An arginine projected from a helix of the target, with another arginine and two lysines close by. That basic patch belonged to the small ribosomal subunit protein bS20 of Rhodopseudomonas palustris, and facing it was an antibody Fv, whose variants we can compare one by one. Every structure and every effect on binding came from computation, and none was measured.

The target sequence: MANTTSAKKATRKIARRTIVNKSRRTQMRGAVRTVEEAIAKGDRDAAVKAMTRCEPELMQAAQRNIIHRNAASRKVSRLTQKIAKLAK

The starting antibody: VH: QVQLQQSGPRLVRPSQTLSLTCAISGDSVSSTDADWSWIRQSPSRGLEWLGRTVYYSKWGDDYAVSVKSRITVNPDTSRNQFTLQLNSVTPEDTALYYCARIYSDDYTIAEIFDYWGQGTLVTVSS VL: QSALTQPASVSGSPGQSITISCTGTSSDGGRYYSVSWYQQHPDKAPKVLLYEDDERASGVSSRFSGSKSGNTASLTISGLQAEDQADYHCSSVNIRRGEVFGGGTKLTVL

Co-folded model of the target and the binder:
């Protein structure tokens, strides 16, 4: 777990930008987690609703160079396919 | 537990096609959480990612630029395996070849090489 | 011709801490994304240690930690043990090259 290492990164102007990107990354992960949890419960309506928020979060993360745009697109595609399987 | 078992010839002549197979147990080549890749290792270049399977759509980064004109990575769902085809080989393609799973992590969204095959040493020479 | 630069070798004595660096060679800075680290013992396939710069893979000792600042990632091994003697590889995604690995670092435990 990287708790102490993360704190050491936050000592300068670059550290301020690092803190903002960490918050953006956490927000993106939280949005993905909400979709994954709904899928695990088999709750299609919750998963679809969560996905309408998650997809923009992934695309924004790619725009901010937090993740590669193709990794964001792959994740969107994987989540969409998982939700579709809930519909059977 | 996921296991990857490699097979294929260990000697290939220059200008021919290198073909390797990776059989998967404990997971599916069509899994929505994974892609399947080939990586090679040589003393001069270290580990070098070559390419991955793509089921969903092409993303432009599925093959390494250095081999993109010569490589194909194909899934085979009926046998639950995937293959490497590397055309027009030269002695510079001599390496230890690994297959590996790229797993899409639920929490961090990272794409991780988490299971690897045993390795196949392929020599390209006349 | 690795796109990620690692020292060729590092050494340390049992109980010490050592750090292995992994630096992107792109002039664009930030064109490499999150970094993963792999341990490779002789005649074995690599095994993932860390991903997303500092997340430990399941079953990996807390003696292994990671960080990243700018275009440089670091793997730190504390409490060095004999079984830590291995090759260590970093990897990342480069916007132009796709998945890339560093040249590898041989760790010798003295």
């Amino acid at each position: 777990m990287a708790n102490t290492t993360s704190a050491k990164k936050a000592t300068r102007k670059i550290a301020r930008r690092t803190i903002v990107n960490k918050s953006r990354r956490t927000q993106m992960r939280g949005a993905v987690r909400t979709v994954e949890e709904a899928i695990a419960k088999g709750d299609r309506d919750a998963a679809v609703k969560a996905m309408t928020r998650c997809e923009p979060e992934l695309m924004q993360a790619a725009q901010r160079n937090i993740i590669h745009r193709n990794a964001a697109s792959r994740k969107v595609s994987r989540l969409t396919q998982k939700i579709a399987k809930l519909a059977k | 537990q996921v296991q990857l078992q490699q097979s294929g010839p260990r000697l290939v002549r220059p200008s021919q096609t290198l073909s390797l197979t990776c059989a998967i147990s404990g997971d599916s080549v069509s899994s929505t959480d994974a892609d399947w890749s080939w990586i090679r290792q040589s003393p001069s270049r270290g580990l070098e990612w070559l390419g991955r399977t793509v089921y969903y759509s092409k993303w432009g980064d599925d093959y390494a630029v250095s081999v993109k004109s010569r490589i194909t990575v194909n899934p085979d769902t009926s046998r639950n395996q995937f293959t490497l085809q590397l055309n027009s080989v030269t002695p510079e393609d001599t390496a230890l070849y690994y297959c590996a799973r790229i797993y899409s992590d639920d929490y961090t969204i990272a794409e991780i090489f988490d299971y690897w095959g045993q390795g196949t040493l392929v020599t390209v020479s006349s | 011709q690795s796109a990620l630069t690692q020292p060729a070798s590092v050494s340390g004595s049992p109980g010490q801490s050592i750090t292995i660096s992994c630096t992107g060679t792109s002039s664009d800075g930030g064109r490499y994304y999150s970094v993963s680290w792999y341990q490779q013992h002789p005649d074995k396939a690599p095994k993932v240690l860390l991903y997303e710069d500092d997340e430990r893979a399941s079953g990996v000792s807390s003696r292994f930690s990671g960080s990243k600042s700018g275009n440089t990632a670091s793997l730190t091994i504390s409490g060095l043990q004999a079984e830590d003697q291995a090759d260590y590889h970093c990897s990342s995604v480069n916007i132009r090259r796709g998945e890339v690995f560093g040249g590898g670092t041989k760790l010798t435990v003295l």

Numbering ran sequentially along each chain, without an antibody scheme. Our arginine was target Arg78, and its companions were Arg74, Lys75 and Lys82. The heavy-chain loops covered this patch, while the light-chain loops reached target Arg29 and the target loop from Asn65 to His68. Each design was compared with its parent, the best design up to that point.

Heavy-chain Y56E, in CDR-H2, was computed to be unfavorable. The tyrosine had rested against target Gln81, and with glutamate the complex could not be placed reliably. Perhaps an extra negative charge was no substitute for the ring's packing surface.

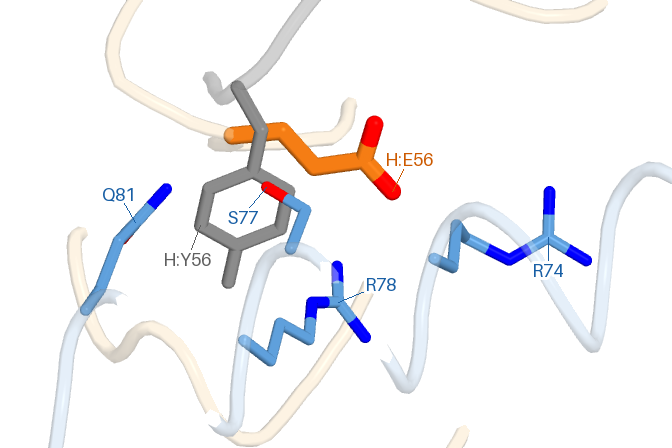
Heavy-chain Y56E near target Arg74, Ser77, Arg78 and Gln81, with the old side chain gray, the new one orange and target residues blue. These views use one predicted model apiece and draw its polar contacts as dashes; only those that persist from model to model count as bonds in the text.

Heavy-chain T32E, in CDR-H1, was expected to hurt badly. Threonine had touched target Lys82 and made a backbone hydrogen bond with target Arg78. The mutant's binding geometry was uncertain, but a long, charged side chain may have fitted poorly so close to the helix.

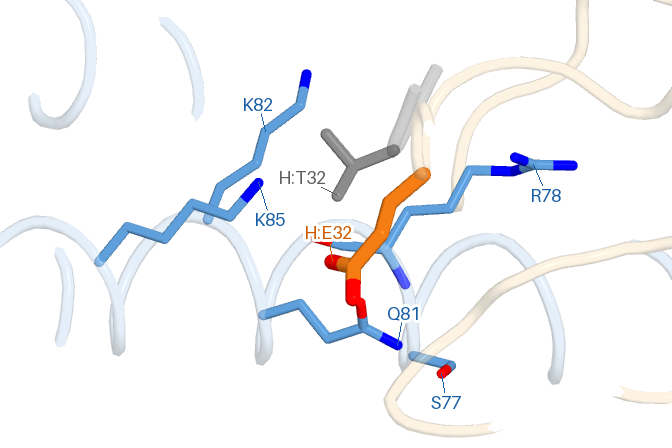
Heavy-chain T32E, overlaid on the parent's pose, near target Arg78, Gln81 and Lys82.

With heavy-chain D33N/D61N, predicted affinity decreased sharply. These aspartates, in CDR-H1 and CDR-H2, had formed salt bridges with target Lys82 and Arg74, respectively. Asparagine kept their size but dropped their charge, which could explain why no convincing complex emerged. Their separate effects remained unknown.

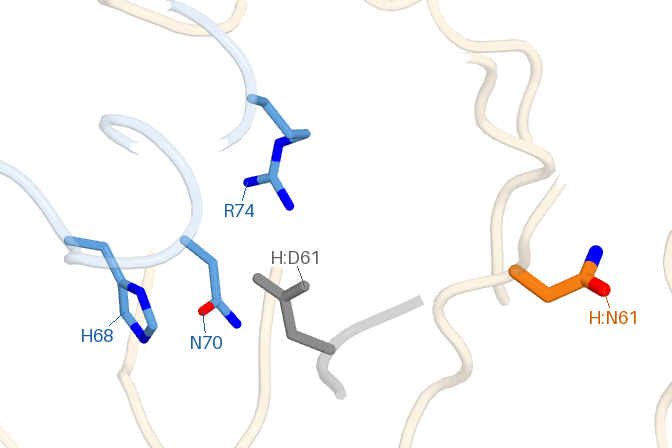
Heavy-chain D61N, overlaid on the parent's pose, near target His68, Asn70 and Arg74.

Heavy-chain D35E/light-chain I95L was predicted to destabilize the complex severely. The CDR-H1 aspartate had paired with target Arg78, and the CDR-L3 isoleucine had leaned on target His68. Both mutations preserved the chemistry, yet the model no longer settled, suggesting that length or shape mattered at one site or both.

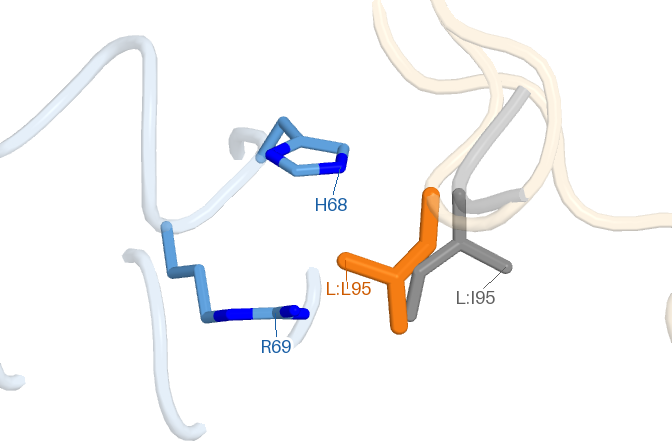
Light-chain I95L, overlaid on the parent's pose, near target His68 and Arg69.

Heavy-chain E111D, in CDR-H3, was computed to be highly unfavorable. Consider what the glutamate had been doing: it bridged target Arg74 and Arg78 while packing against the former. There was no dependable mutant structure, but aspartate, one methylene shorter, probably could not reach both arginines.

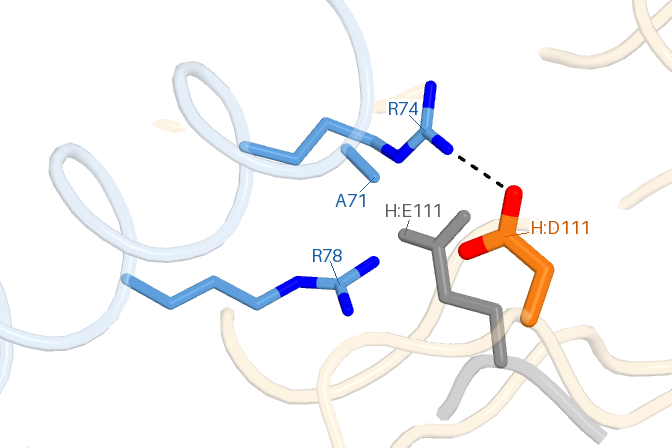
Heavy-chain E111D with target Ala71, Arg74 and Arg78.

For heavy-chain S104G/light-chain D54I, predicted affinity decreased steeply. The CDR-H3 serine had hydrogen-bonded to target Lys75 and touched target Arg78, whereas the CDR-L2 aspartate had no lasting partner on the target. Loss of the hydroxyl was a plausible cause, though the paired mutations and an unresolved binding mode left that open.

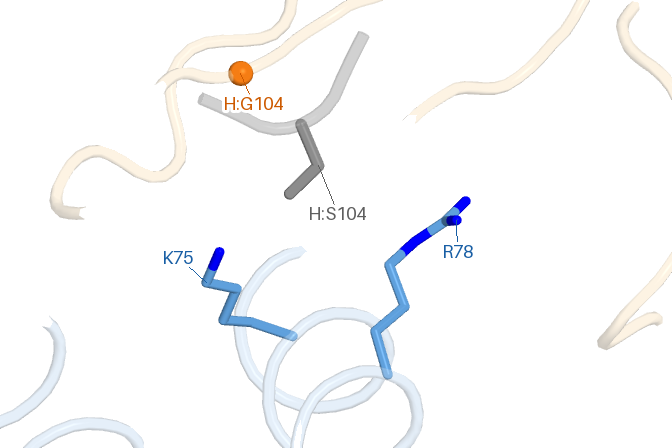
Heavy-chain S104G with target Lys75 and Arg78.

Heavy-chain Y107Q was expected to hurt. This CDR-H3 tyrosine had only grazed target Arg29, and the mutant gave no trustworthy arrangement, so the contacts did not explain the loss.

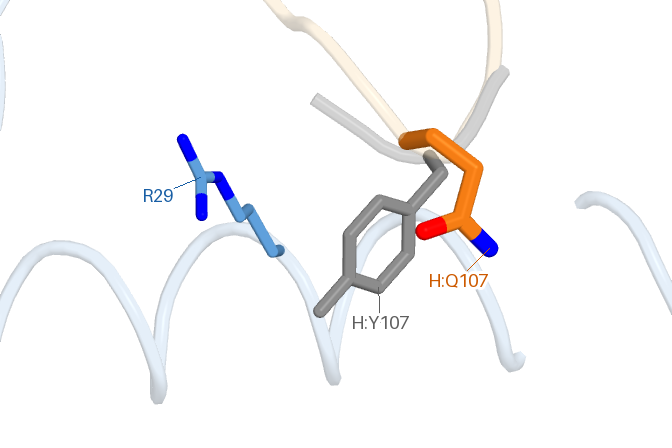
Heavy-chain Y107Q with target Arg29.

Heavy-chain I109V/light-chain I95S was predicted to stabilize the complex, and it replaced the starting antibody as the parent. In CDR-H3, valine kept isoleucine's packing against target Met28, Ile67 and Lys75 but gave up target Val32. The light-chain serine merely brushed target His68.

Elsewhere, heavy-chain Thr108 gained a backbone hydrogen bond with target Lys75, and heavy-chain Trp59 reached target Ser77. In exchange, heavy-chain Thr32 lost its bond to target Arg78, and heavy-chain Asp106 its salt bridge to target Lys82. Smaller side chains may have let the loops resettle, but neither mutation could be credited alone.

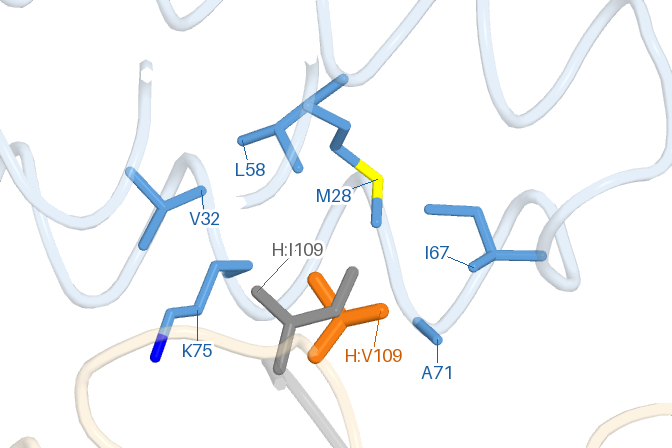
Heavy-chain I109V among target Met28, Val32, Ile67 and Lys75.

With heavy-chain S104I, predicted affinity decreased. Isoleucine still touched target Arg78 but had no hydroxyl to offer target Lys75. Heavy-chain Thr108 also lost its bond to that lysine, and heavy-chain Glu111 lost its salt bridge to target Arg78 and its packing against target Arg74. Renewed contacts at heavy-chain Thr32 apparently could not repay the damage to this polar network.

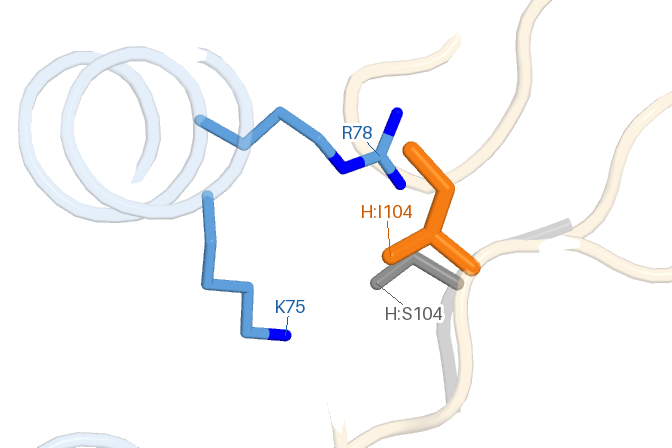
Heavy-chain S104I with target Lys75 and Arg78.

Heavy-chain R52G/light-chain S95L was computed to be strongly unfavorable. The CDR-H2 arginine had sat near target Arg74 and Arg78, so you might have expected its removal to relieve repulsion. Instead, no clear binding mode remained. Glycine may have loosened the loop, or leucine may have fitted badly beside target His68; the earlier design with that leucine had also fared poorly.

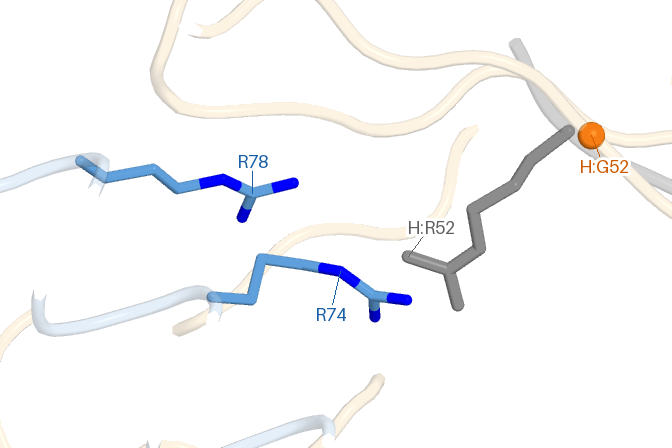
Heavy-chain R52G with target Arg74 and Arg78.

Heavy-chain D106N, in CDR-H3, left predicted affinity essentially unchanged, and the parent stayed. Aspartate had placed a negative charge near target Glu36, while neutral asparagine packed against it. Heavy-chain Thr32 regained its bond to target Arg78, but heavy-chain Asp61 lost its salt bridge to target Arg74, so gains and losses may have cancelled.

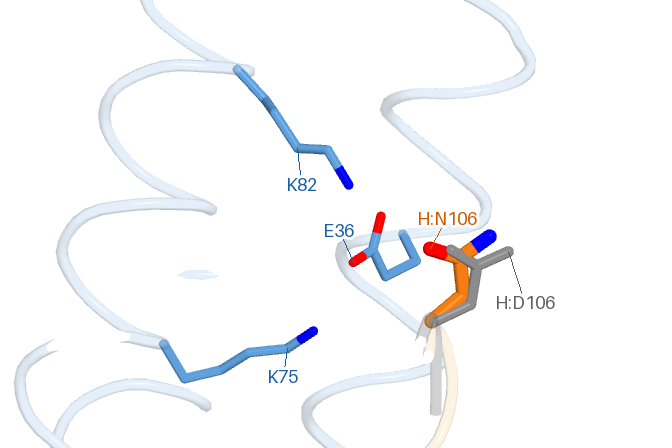
Heavy-chain D106N with target Glu36, Lys75 and Lys82.

Heavy-chain T32D/D35R was predicted to destabilize the complex greatly. In the parent, the threonine lay against target Gln81 and the aspartate paired with target Arg78. The mutant could not be positioned with confidence. Turning that salt bridge into an encounter between arginines was a likely problem, although the new aspartate may have contributed.

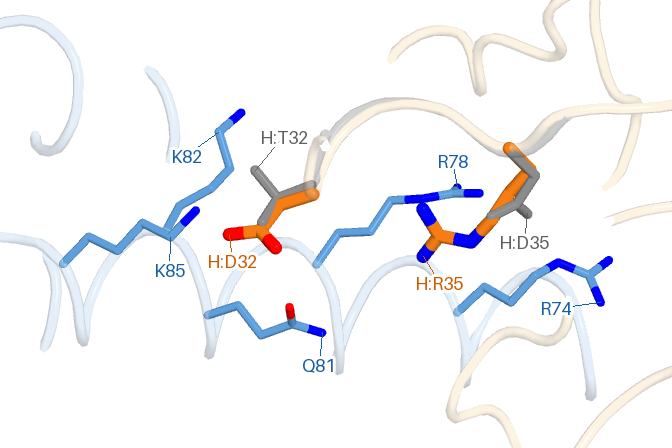
Heavy-chain T32D/D35R, overlaid on the parent's pose, near target Arg78, Gln81 and Lys82.

Heavy-chain D35Y, made alone, was expected to hurt a great deal. A bulky neutral ring replaced the carboxylate facing target Arg78, and the modelled complex became unreliable. Together with the glutamate and arginine designs, this suggested a preference for a short acid here.

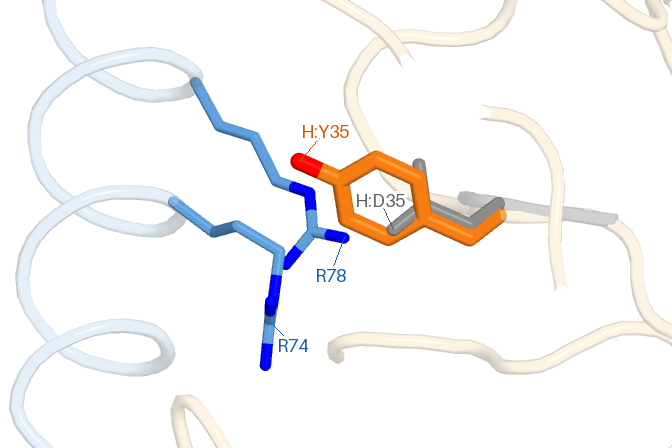
Heavy-chain D35Y, overlaid on the parent's pose, near target Arg74 and Arg78.

With heavy-chain E111Y, predicted affinity decreased by a wide margin. Tyrosine could in principle stack on arginine, but it could not reproduce the salt bridges to target Arg74 and Arg78, and no firm placement emerged. Recall that aspartate had fared badly too: this position seemed to need both charge and reach.

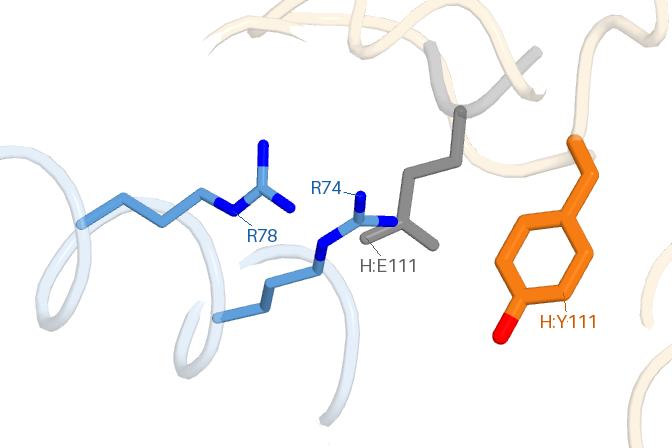
Heavy-chain E111Y with target Arg74 and Arg78.

Heavy-chain D106R was computed to be favorable and was carried forward. Where aspartate had faced target Glu36 with a like charge, arginine packed against it. The gain came despite nearby target Lys82 and a lost contact between heavy-chain Trp59 and target Asn70. Since asparagine had made no difference, positive charge or extra length probably mattered, though no salt bridge appeared.

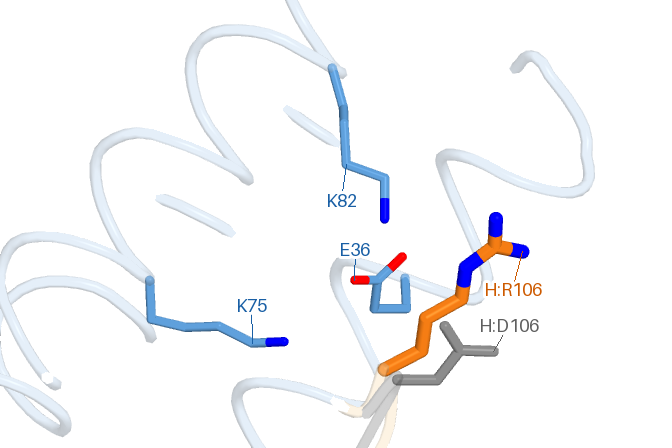
Heavy-chain D106R with target Glu36, Lys75 and Lys82.

Heavy-chain W59Y/D105V was expected to help, and this design became the parent. In CDR-H2, tryptophan had lain against target Ser73 and Arg74, while tyrosine made no persistent contact. In CDR-H3, valine preserved aspartate's backbone hydrogen bond with target Lys75. Nearby, heavy-chain Tyr107 gained packing against target Glu36 and Glu37 and a backbone hydrogen bond with the former, while heavy-chain Asp33 no longer sat close to target Glu36. A less acidic loop may have approached those glutamates more easily, but neither mutation was tested alone.

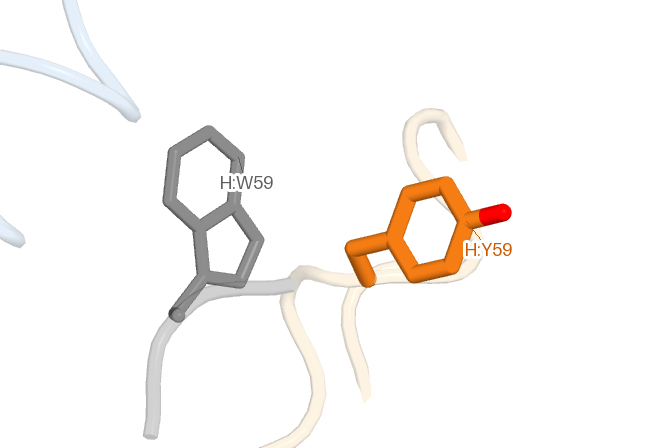
Heavy-chain W59Y, with the old binder overlaid on the new pose and no target residue close enough to draw.

Heavy-chain T108S was computed to be roughly neutral and was not kept. Serine retained the backbone hydrogen bond with target Lys75 but lost threonine's packing against target Arg29, and light-chain Glu52 lost a salt bridge to target Arg25. The threonine's methyl group thus seemed dispensable.

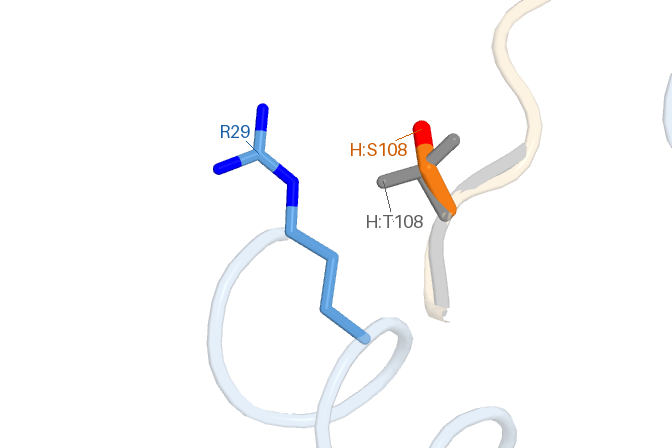
Heavy-chain T108S with target Arg29.

Heavy-chain S104I/Y107W was predicted to destabilize the complex. Tryptophan kept tyrosine's contacts with target Arg33 and Glu36 but not target Glu37. Isoleucine packed against target Lys75 and Arg78 without serine's hydrogen bond. Heavy-chain Glu111 again lost its salt bridge to target Arg78, and light-chain Glu52 let go of target Arg25. The resemblance to heavy-chain S104I alone implicated the isoleucine, leaving tryptophan's effect unclear.

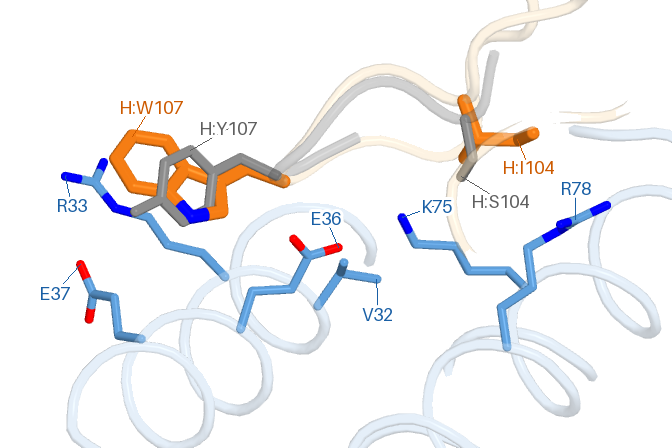
Heavy-chain S104I/Y107W with target Arg33, Glu36, Glu37, Lys75 and Arg78.

The best design overall combined heavy-chain W59Y/D105V/D106R/I109V with light-chain I95S. Its interface was modelled with confidence, and it was computed to be far more favorable than the start.

Its sequence: VH: QVQLQQSGPRLVRPSQTLSLTCAISGDSVSSTDADWSWIRQSPSRGLEWLGRTVYYSKYGDDYAVSVKSRITVNPDTSRNQFTLQLNSVTPEDTALYYCARIYSVRYTVAEIFDYWGQGTLVTVSS VL: QSALTQPASVSGSPGQSITISCTGTSSDGGRYYSVSWYQQHPDKAPKVLLYEDDERASGVSSRFSGSKSGNTASLTISGLQAEDQADYHCSSVNSRRGEVFGGGTKLTVL

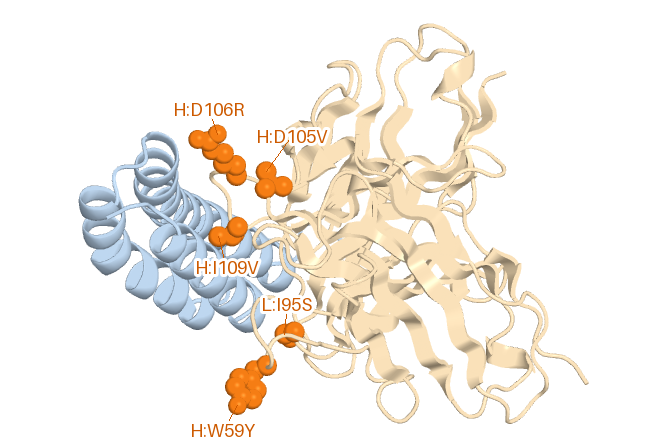
The whole final complex, with the target pale blue, the binder pale orange and side chains that differ from the start as orange spheres.

So what did this target want? At its basic patch, the predictions favored precisely placed polar groups: a short acid at heavy-chain 35 for target Arg78, a longer acid at heavy-chain 111 spanning target Arg74 and Arg78, and a small hydroxyl side chain at heavy-chain 104 for target Lys75.

Toward target Glu36 and Glu37, they favored a less acidic CDR-H3, with arginine at heavy-chain 106 and an aromatic ring at heavy-chain 107. The best model also set compact, hydrophobic heavy-chain Val109 against target Met28 and Ile67. Light-chain Tyr33 covered the target loop, and light-chain Glu52 and Glu55 paired with target Arg29, though those light-chain positions were never varied.

The predictions argued against resizing or neutralizing the central acids, putting a bulky hydrophobe at heavy-chain 104, or adding acids at heavy-chain 32 and 56 simply because the target was basic. Charge appeared to pay only where it suited the residues within reach.